Student: The target is UPF0102 protein DRI98_07535 from Bacteroidota: MNHCDIGRNAEQLAVGFLRARGYHIWRTNWRWGKKELDIVATFGGLLIVVEVKSMVGNRVNHPSEVVDQRKQRHIVRAAEGFIRVFNSHRPTRFDVIAVIYHAGRIEIEHIENAFRPEVE

The starting design is a 78-residue minibinder: MRRRTRLFIDILENGDIPAVRYEAGERYPSVVFVGSDVDAPEYRRRFDEEDVVAVFTFPLELSNKKLYVVFVLFRLRE

Folding the sequences together gives this model.
């Protein structure tokens, strides 16, 4: 398993997982200048911004849901850009999907509402 | 409050067709198939076809093997 395949495969798995659970995928790998979003979807009237994390290994255990604060701010700013570009009025939720590759098994964990924008 | 959902996908080596797996306690029984030659209609026929709502298939490349992942969405039963 090489590292490029791991990342691309994880995003495809996350999209498949979300679609199977009734999400409508709006964009994947959205780029606008330096801004990037892995998955933008809609569900239940919400705009769902999903960050996909992938890893190989043994349950290092501490939650794959942790996205460091600098990355969270980047994602929030990218989502603001998306909202402006597409004139979305939907409330926004930020989720994480972790894809963990084990020997002989893939684990997918979906964490709804994993983080929210900080108030300044 | 955060909601967490887990799914496990078993990968079988040497051309075996993966068994159907459900996460224990999962409310939405979605089934994922991973195989080298995936026939989603054939996998669907292994289950009560009245309950199948949709099938999604996409490629997955692992360990120099090309596999196909099949998500099968089932109608929920109470």
């Amino acid at each position: 398993m090489n590292h490029c395949d791991i990342g691309r495969n994880a995003e495809q798995l996350a999209v498949g997982f979300l679609r199977a659970r009734g999400y409508h995928i709006w964009r994947t790998n959205w780029r606008w200048g330096k801004k990037e979003l892995d998955i933008v979807a809609t569900f239940g009237g919400l705009l769902i911004v999903v960050e996909v994390k992938s890893m190989v290994g043994n349950r290092v255990n501490h939650p794959s849901e942790v996205v460091d604060q600098r990355k969270q701010r980047h994602i929030v700013r990218a989502a603001e850009g998306f909202i402006r570009v597409f004139n979305s009025h939907r409330p926004t939720r930020f989720d994480v999907i972790a894809v963990i590759y084990h020997a002989g098994r893939i684990e997918i964990e979906h964490i709804e509402n994993a983080f929210r924008p900080e108030v300044e | 409050m955060r909601r967490r959902t887990r799914l496990f996908i078993d990968i079988l080596e040497n051309g075996d067709i993966p068994a159907v797996r459900y996460e224990a306690g999962e409310r939405y029984p979605s089934v994922v198939f991973v195989g080298s030659d995936v026939d989603a209609p054939e996998y669907r026929r292994r289950f009560d076809e009245e309950d199948v709502v949709a099938v999604f298939t996409f490629p997955l490349e692992l360990s120099n093997k090309k596999l196909y992942v099949v998500f099968v969405l089932f109608r929920l039963r109470e």

Where do they meet?

Tutor: Every structure and binding effect here is predicted, and none is measured. The binder's first strand pairs with the target strand running from Arg105 to Glu112. Its fourth and fifth strands cover a target helix bearing Leu13, Gly16, Phe17 and Ala20. Each round makes substitutions in the reference, the best binder so far.

Student: Are Ile9 to Phe and Leu60 to Ser together expected to enhance or reduce affinity?

Tutor: They are expected to reduce it. Binder Ile9 pairs with the backbone of target Ile106, and Leu60 rests on the target's Asn9 and Leu13. The variant cannot be placed reliably, and either substitution could be responsible.

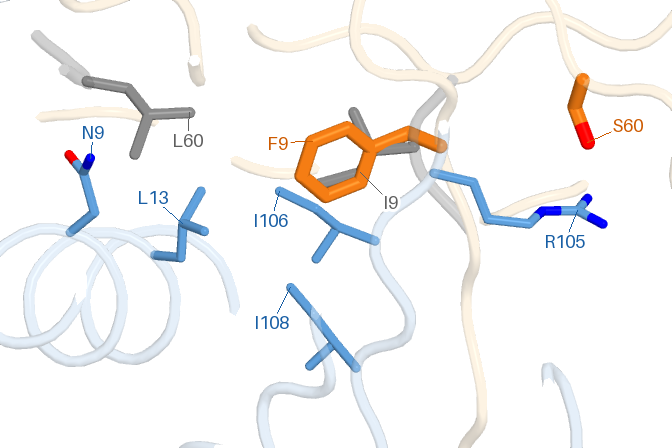
Ile9 to Phe and Leu60 to Ser, with old side chains gray, new ones orange, and target residues including Asn9, Leu13 and Ile106 blue. Dashes in these pictures mark polar contacts in a single prediction; a bond that most other predictions lack is treated as absent in the text.

Student: Is the Val72 to Ile variant a poorer binder than the reference?

Tutor: No, it is predicted to be equivalent, so the reference stays. Neither side chain at this fifth-strand position keeps contact with the target.

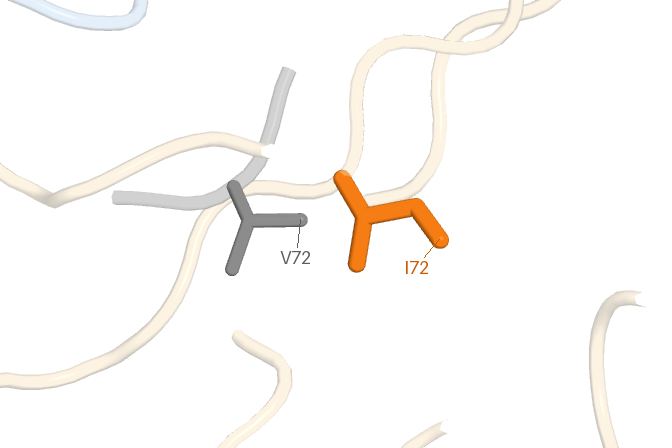
Val72 to Ile, with no target residue close enough to draw.

Student: My colleague thinks Thr5 to Asn with Phe71 to Ser binds more poorly. Is that true?

Tutor: Yes, the prediction agrees. Binder Thr5 touches target Phe17, while Phe71 covers the target's Gly16, Phe17 and Ala20. Losing that ring may uncover a hydrophobic patch, but the variant's placement is uncertain and the two effects cannot be separated.

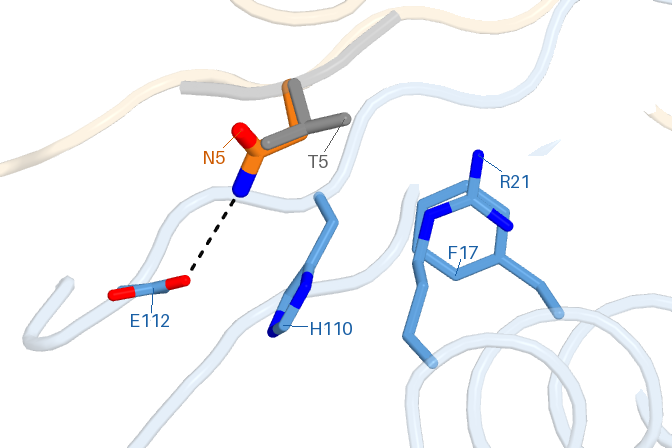
Thr5 to Asn beside target Phe17, Arg21 and His110.

Student: Are Arg4 to Lys and Glu61 to Lys predicted to strengthen or weaken binding?

Tutor: Neither; predicted binding stays about the same, and they are not kept. Binder position 4 loses its salt bridge to target Glu109, and binder Glu26 loses one to target Arg21. Removing the negative charge of Glu61 near target Asp5 may compensate.

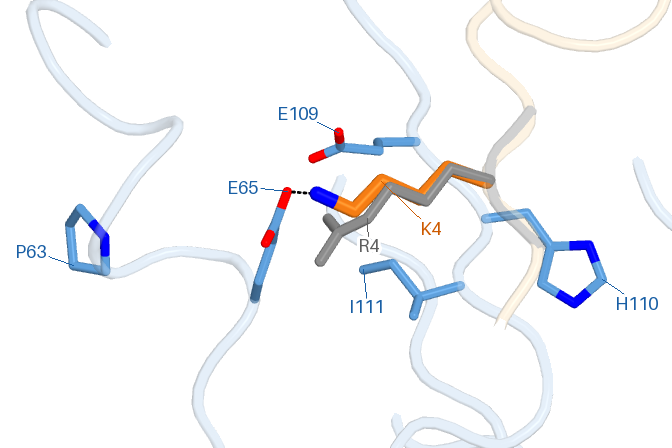
Arg4 to Lys beside target Glu109 and Ile111.

Student: Should Arg3 to Lys, Asp37 to Pro and Glu61 to Met enhance or reduce affinity?

Tutor: They are expected to do neither, so the reference stands. Binder Lys3 keeps the backbone pairing with target Glu112, and loop position 37 makes no lasting contact. Met61 removes the like-charge pairing with target Asp5, but Lys3 introduces one with target Arg21.

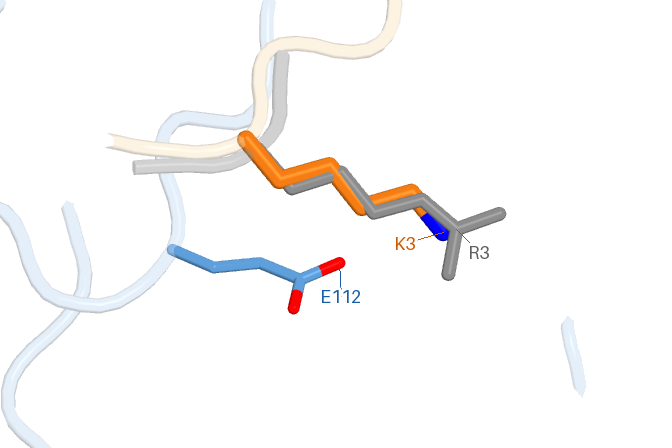
Arg3 to Lys beside target Glu112.

Student: Do Tyr22 to Phe, Pro29 to Ala and Leu73 to Arg make a poorer binder?

Tutor: No, a far better one in the prediction, and it becomes the reference. Binder Tyr22 has no stable contact, whereas Phe22 settles against target Phe17, Ala20 and Arg21, perhaps because a ring without a hydroxyl suits that largely nonpolar surface. Leu73 touches target Ala20; Arg73 hydrogen bonds to its backbone, as binder Ser30 now does too. Position 29 stays out of contact. No single substitution can take the credit.

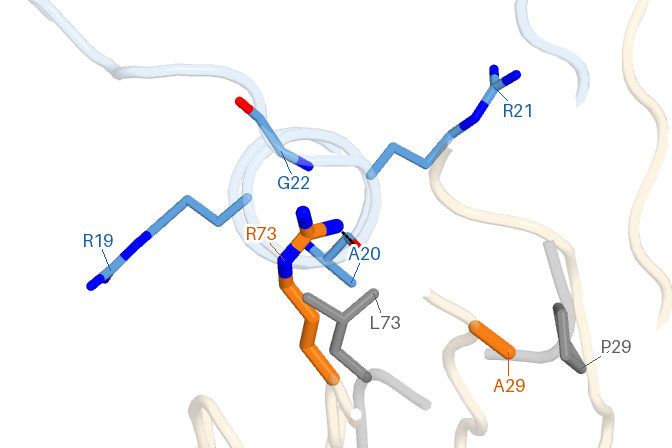
Leu73 to Arg and Pro29 to Ala, with target Arg19, Ala20, Arg21 and Gly22.

Student: My colleague expects Tyr28 to Asp to bind more poorly. What is your opinion?

Tutor: The prediction supports your colleague. Neither third-strand residue steadily touches the target, and although binder Leu62 leaves target Ile106, the contacts offer no clear explanation.

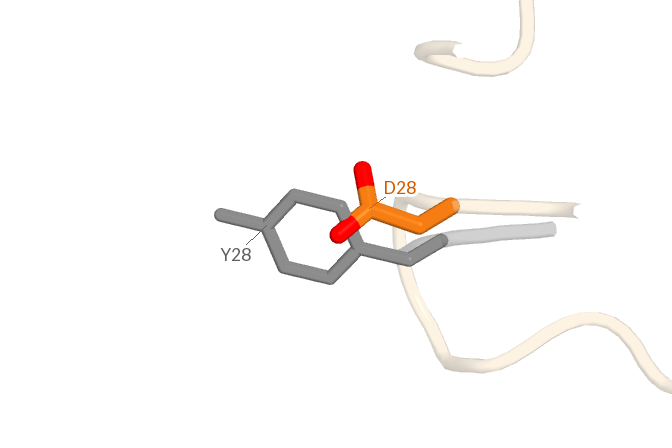
Tyr28 to Asp, with no target residue within drawing range.

Student: Would Arg4 to Thr, Ile11 to Ser and Phe56 to Ala strengthen or weaken binding?

Tutor: They are predicted to weaken it greatly, leaving no dependable bound arrangement. The original side chains make a salt bridge to target Glu109 and lean on target Ile106 and Arg19, respectively. Shortening all three probably removes too much support.

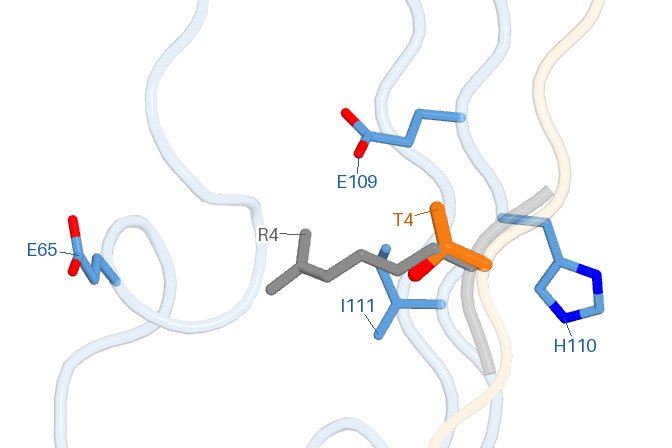
Arg4 to Thr beside target Glu109 and Ile111.

Student: Is the variant with Leu7 to Ala, Phe8 to Val and Ser63 to Lys a poorer binder?

Tutor: Yes, far poorer as modelled. Binder position 7 keeps touching target Phe17 but loses its packing against Ile108. Val8, like Phe8, meets target Arg105 and Glu107, and position 63 remains out of contact. Binder Leu62 also leaves target Tyr101 and Ile106. The cause is not isolated.

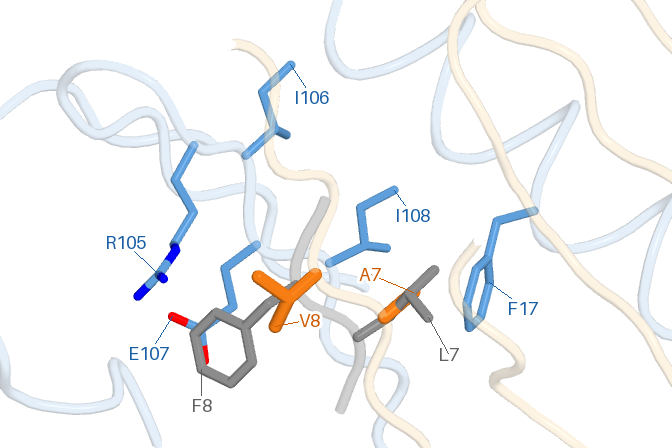
Leu7 to Ala and Phe8 to Val beside target Phe17, Arg105, Glu107 and Ile108.

Student: Does Leu7 to Tyr bind more poorly, as my colleague suspects?

Tutor: Yes, predicted binding is much weaker. Tyr7 still meets target Phe17 and gains a hydrogen bond to target Arg21, but loses leucine's packing against target Ile108. The larger, more polar ring may fit badly between helix and strand.

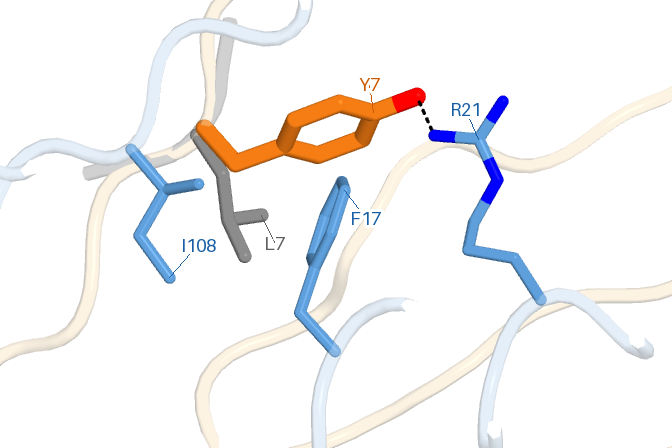
Leu7 to Tyr among target Phe17, Arg21 and Ile108.

Student: Is Phe58 to Val predicted to strengthen or weaken binding?

Tutor: It is predicted to strengthen it, and Val58 joins the reference. Both side chains touch target Gln12 and Leu13. Contacts shift elsewhere: binder Phe56 gains target Val15, and binder Glu61 no longer sits near the like charge of target Asp5, though some other packing is lost. The smaller residue may let the sheet settle more comfortably on the helix.

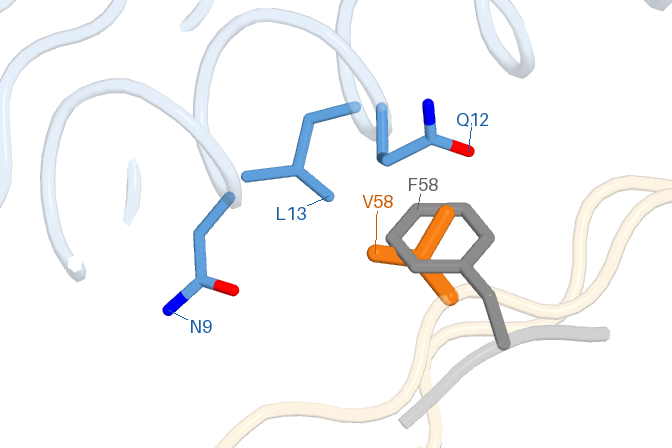
Phe58 to Val beside target Asn9, Gln12 and Leu13.

Student: Are Ser30 to Glu and Val58 to Gln expected to enhance or reduce affinity?

Tutor: They are expected to reduce it sharply. Glu30 loses serine's hydrogen bond to target Ala20 and only grazes the helix, while Gln58 keeps target Gln12 but loses Leu13. Longer polar side chains may suit either spot poorly.

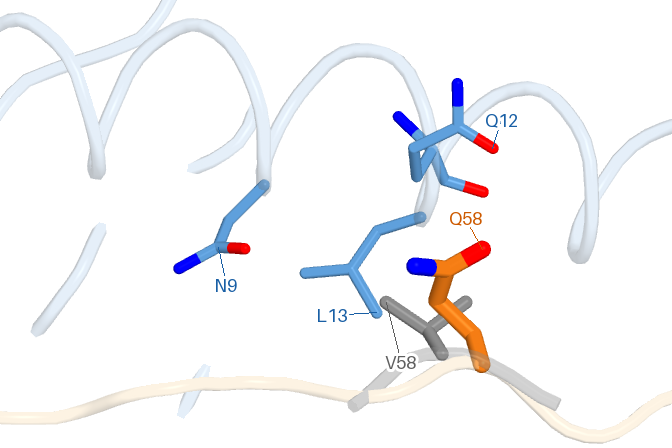
Val58 to Gln beside target Asn9, Gln12 and Leu13.

Student: Does Leu7 to Ala with Ser30 to Ala give a poorer binder?

Tutor: No, a better predicted binder, and both are carried forward. Ala7 retains leucine's contact with target Phe17 and backbone bond to Ile108. Ala30 rests on target Ala20 without serine's hydrogen bond. Binder Thr5, Ile9 and Phe22 gain packing against target Phe17, Ile106 and Arg21, respectively, so smaller residues may let their neighbours approach. Ala7 evidently need not be harmful, though its earlier appearance involves different partners and a different reference.

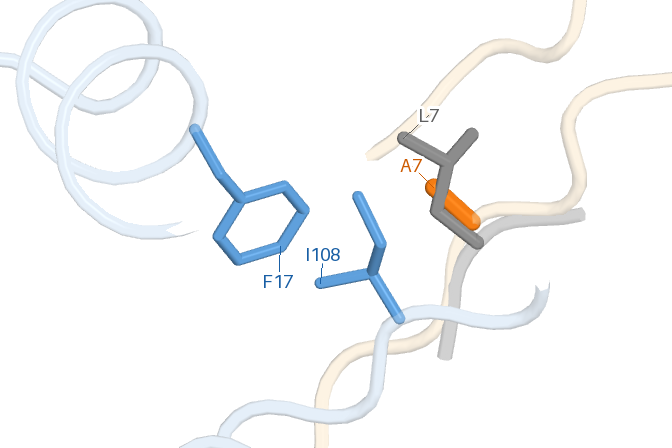
Leu7 to Ala beside target Phe17 and Ile108.

Student: My colleague believes Ala7 to Glu binds more poorly. Do you agree?

Tutor: Yes, the computed loss is large. Glu7 adds a salt bridge to target Arg21, but binder Thr5 and Phe22 both lose target Phe17. The bridge probably cannot repay the cost of placing a charge against that ring.

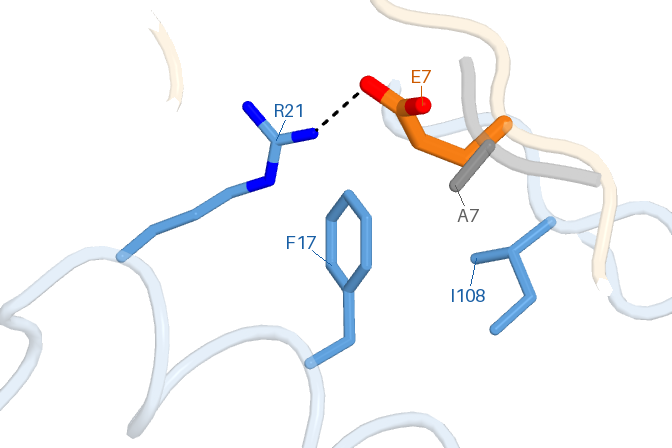
Ala7 to Glu among target Phe17, Arg21 and Ile108.

Student: Would Phe56 to Leu strengthen or weaken binding?

Tutor: It is predicted to weaken it greatly. Phe56 spans target Arg19 and Ala20, whereas leucine reaches only Arg19. The ring's breadth seems to matter here.

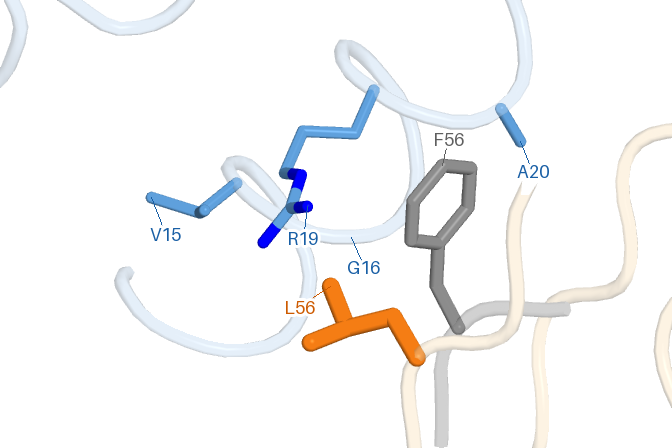
Phe56 to Leu beside target Val15, Gly16, Arg19 and Ala20.

Student: Is Phe71 to Leu expected to enhance or reduce affinity?

Tutor: It is expected to reduce it severely, and the variant has no trustworthy placement. Phe71 covers target Leu13, Gly16, Phe17 and Ala20. Glycine and alanine likely leave a shallow hollow on the helix that a flat ring fills better than leucine.

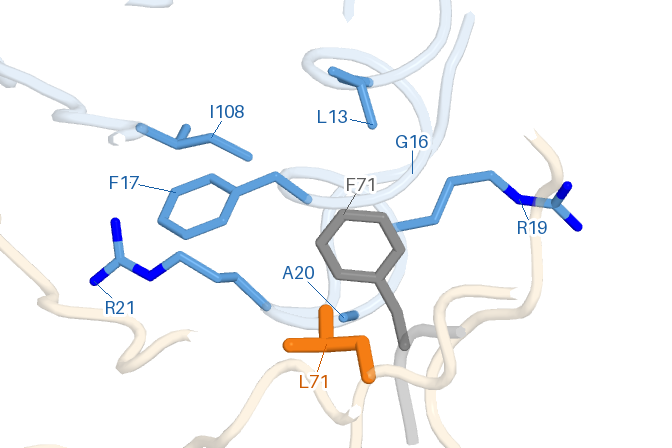
Phe71 to Leu, overlaid on the reference's pose, with target Leu13, Gly16, Phe17 and Ala20.

Student: Is the variant with Arg2 to His and Ala7 to Leu a poorer binder?

Tutor: Yes, far poorer by prediction, with its position on the target unresolved. Binder Arg2 lies against target Ile111 and Ala114 and hydrogen bonds to the latter's backbone. Losing that arginine, restoring bulk beside target Phe17, or both could explain it.

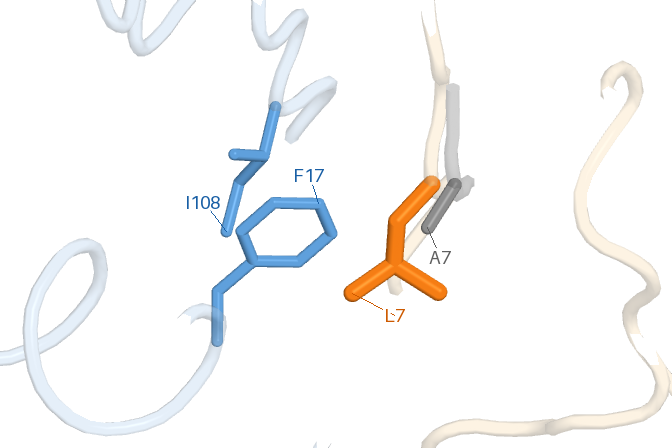
Ala7 to Leu beside target Phe17 and Ile108.

Student: Is my colleague correct that Phe8 to Leu binds more poorly?

Tutor: Yes, much more poorly in the model, and no convincing complex emerges. Phe8 lies across target Arg105 and Glu107, whose long side chains may support a flat ring better than a branched chain. That would also fit the earlier loss in the variant containing Val8.

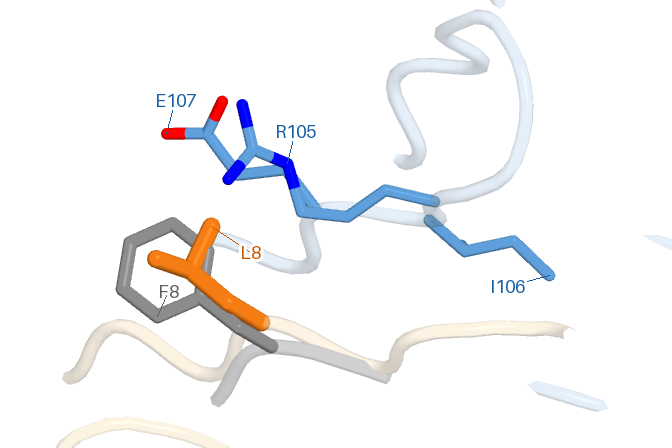
Phe8 to Leu beside target Arg105, Ile106 and Glu107.

Student: Which design is best overall?

Tutor: The one combining Leu7 to Ala, Tyr22 to Phe, Pro29 to Ala, Ser30 to Ala, Phe58 to Val and Leu73 to Arg. It is predicted to bind far better than the start, with a confidently modelled interface: MRRRTRAFIDILENGDIPAVRFEAGERYAAVVFVGSDVDAPEYRRRFDEEDVVAVFTVPLELSNKKLYVVFVRFRLRE

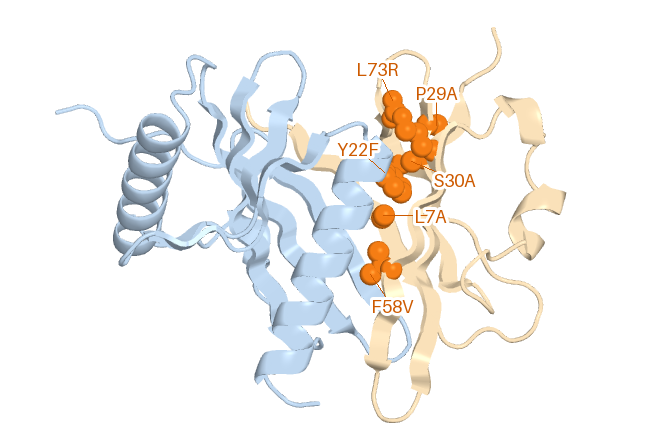
The final complex, with the target pale blue, the binder pale orange and side chains that differ from the start as orange spheres.

Student: What does this target want from a binder?

Tutor: The predictions favor a first strand paired along the target's edge strand, with a hydrophobic sheet face over its helix. The clearest preferences are for phenylalanine at binder positions 8, against target Arg105 and Glu107; 56, against Arg19 and Ala20; and 71, over Gly16 and Phe17. Even leucine is a poor replacement at each.

They also favor compact valine at binder position 58, beside target Leu13. Alanines at 7 and 30, with Phe22 and Arg73, suit the patch around target Phe17 and Ala20, though their gains come only in combinations. Avoid bulky polar or charged residues at binder position 7, and the pairing of Glu30 with Gln58. Beside target Phe17, preserving close packing appears to matter more for predicted binding than adding a hydrogen bond or salt bridge.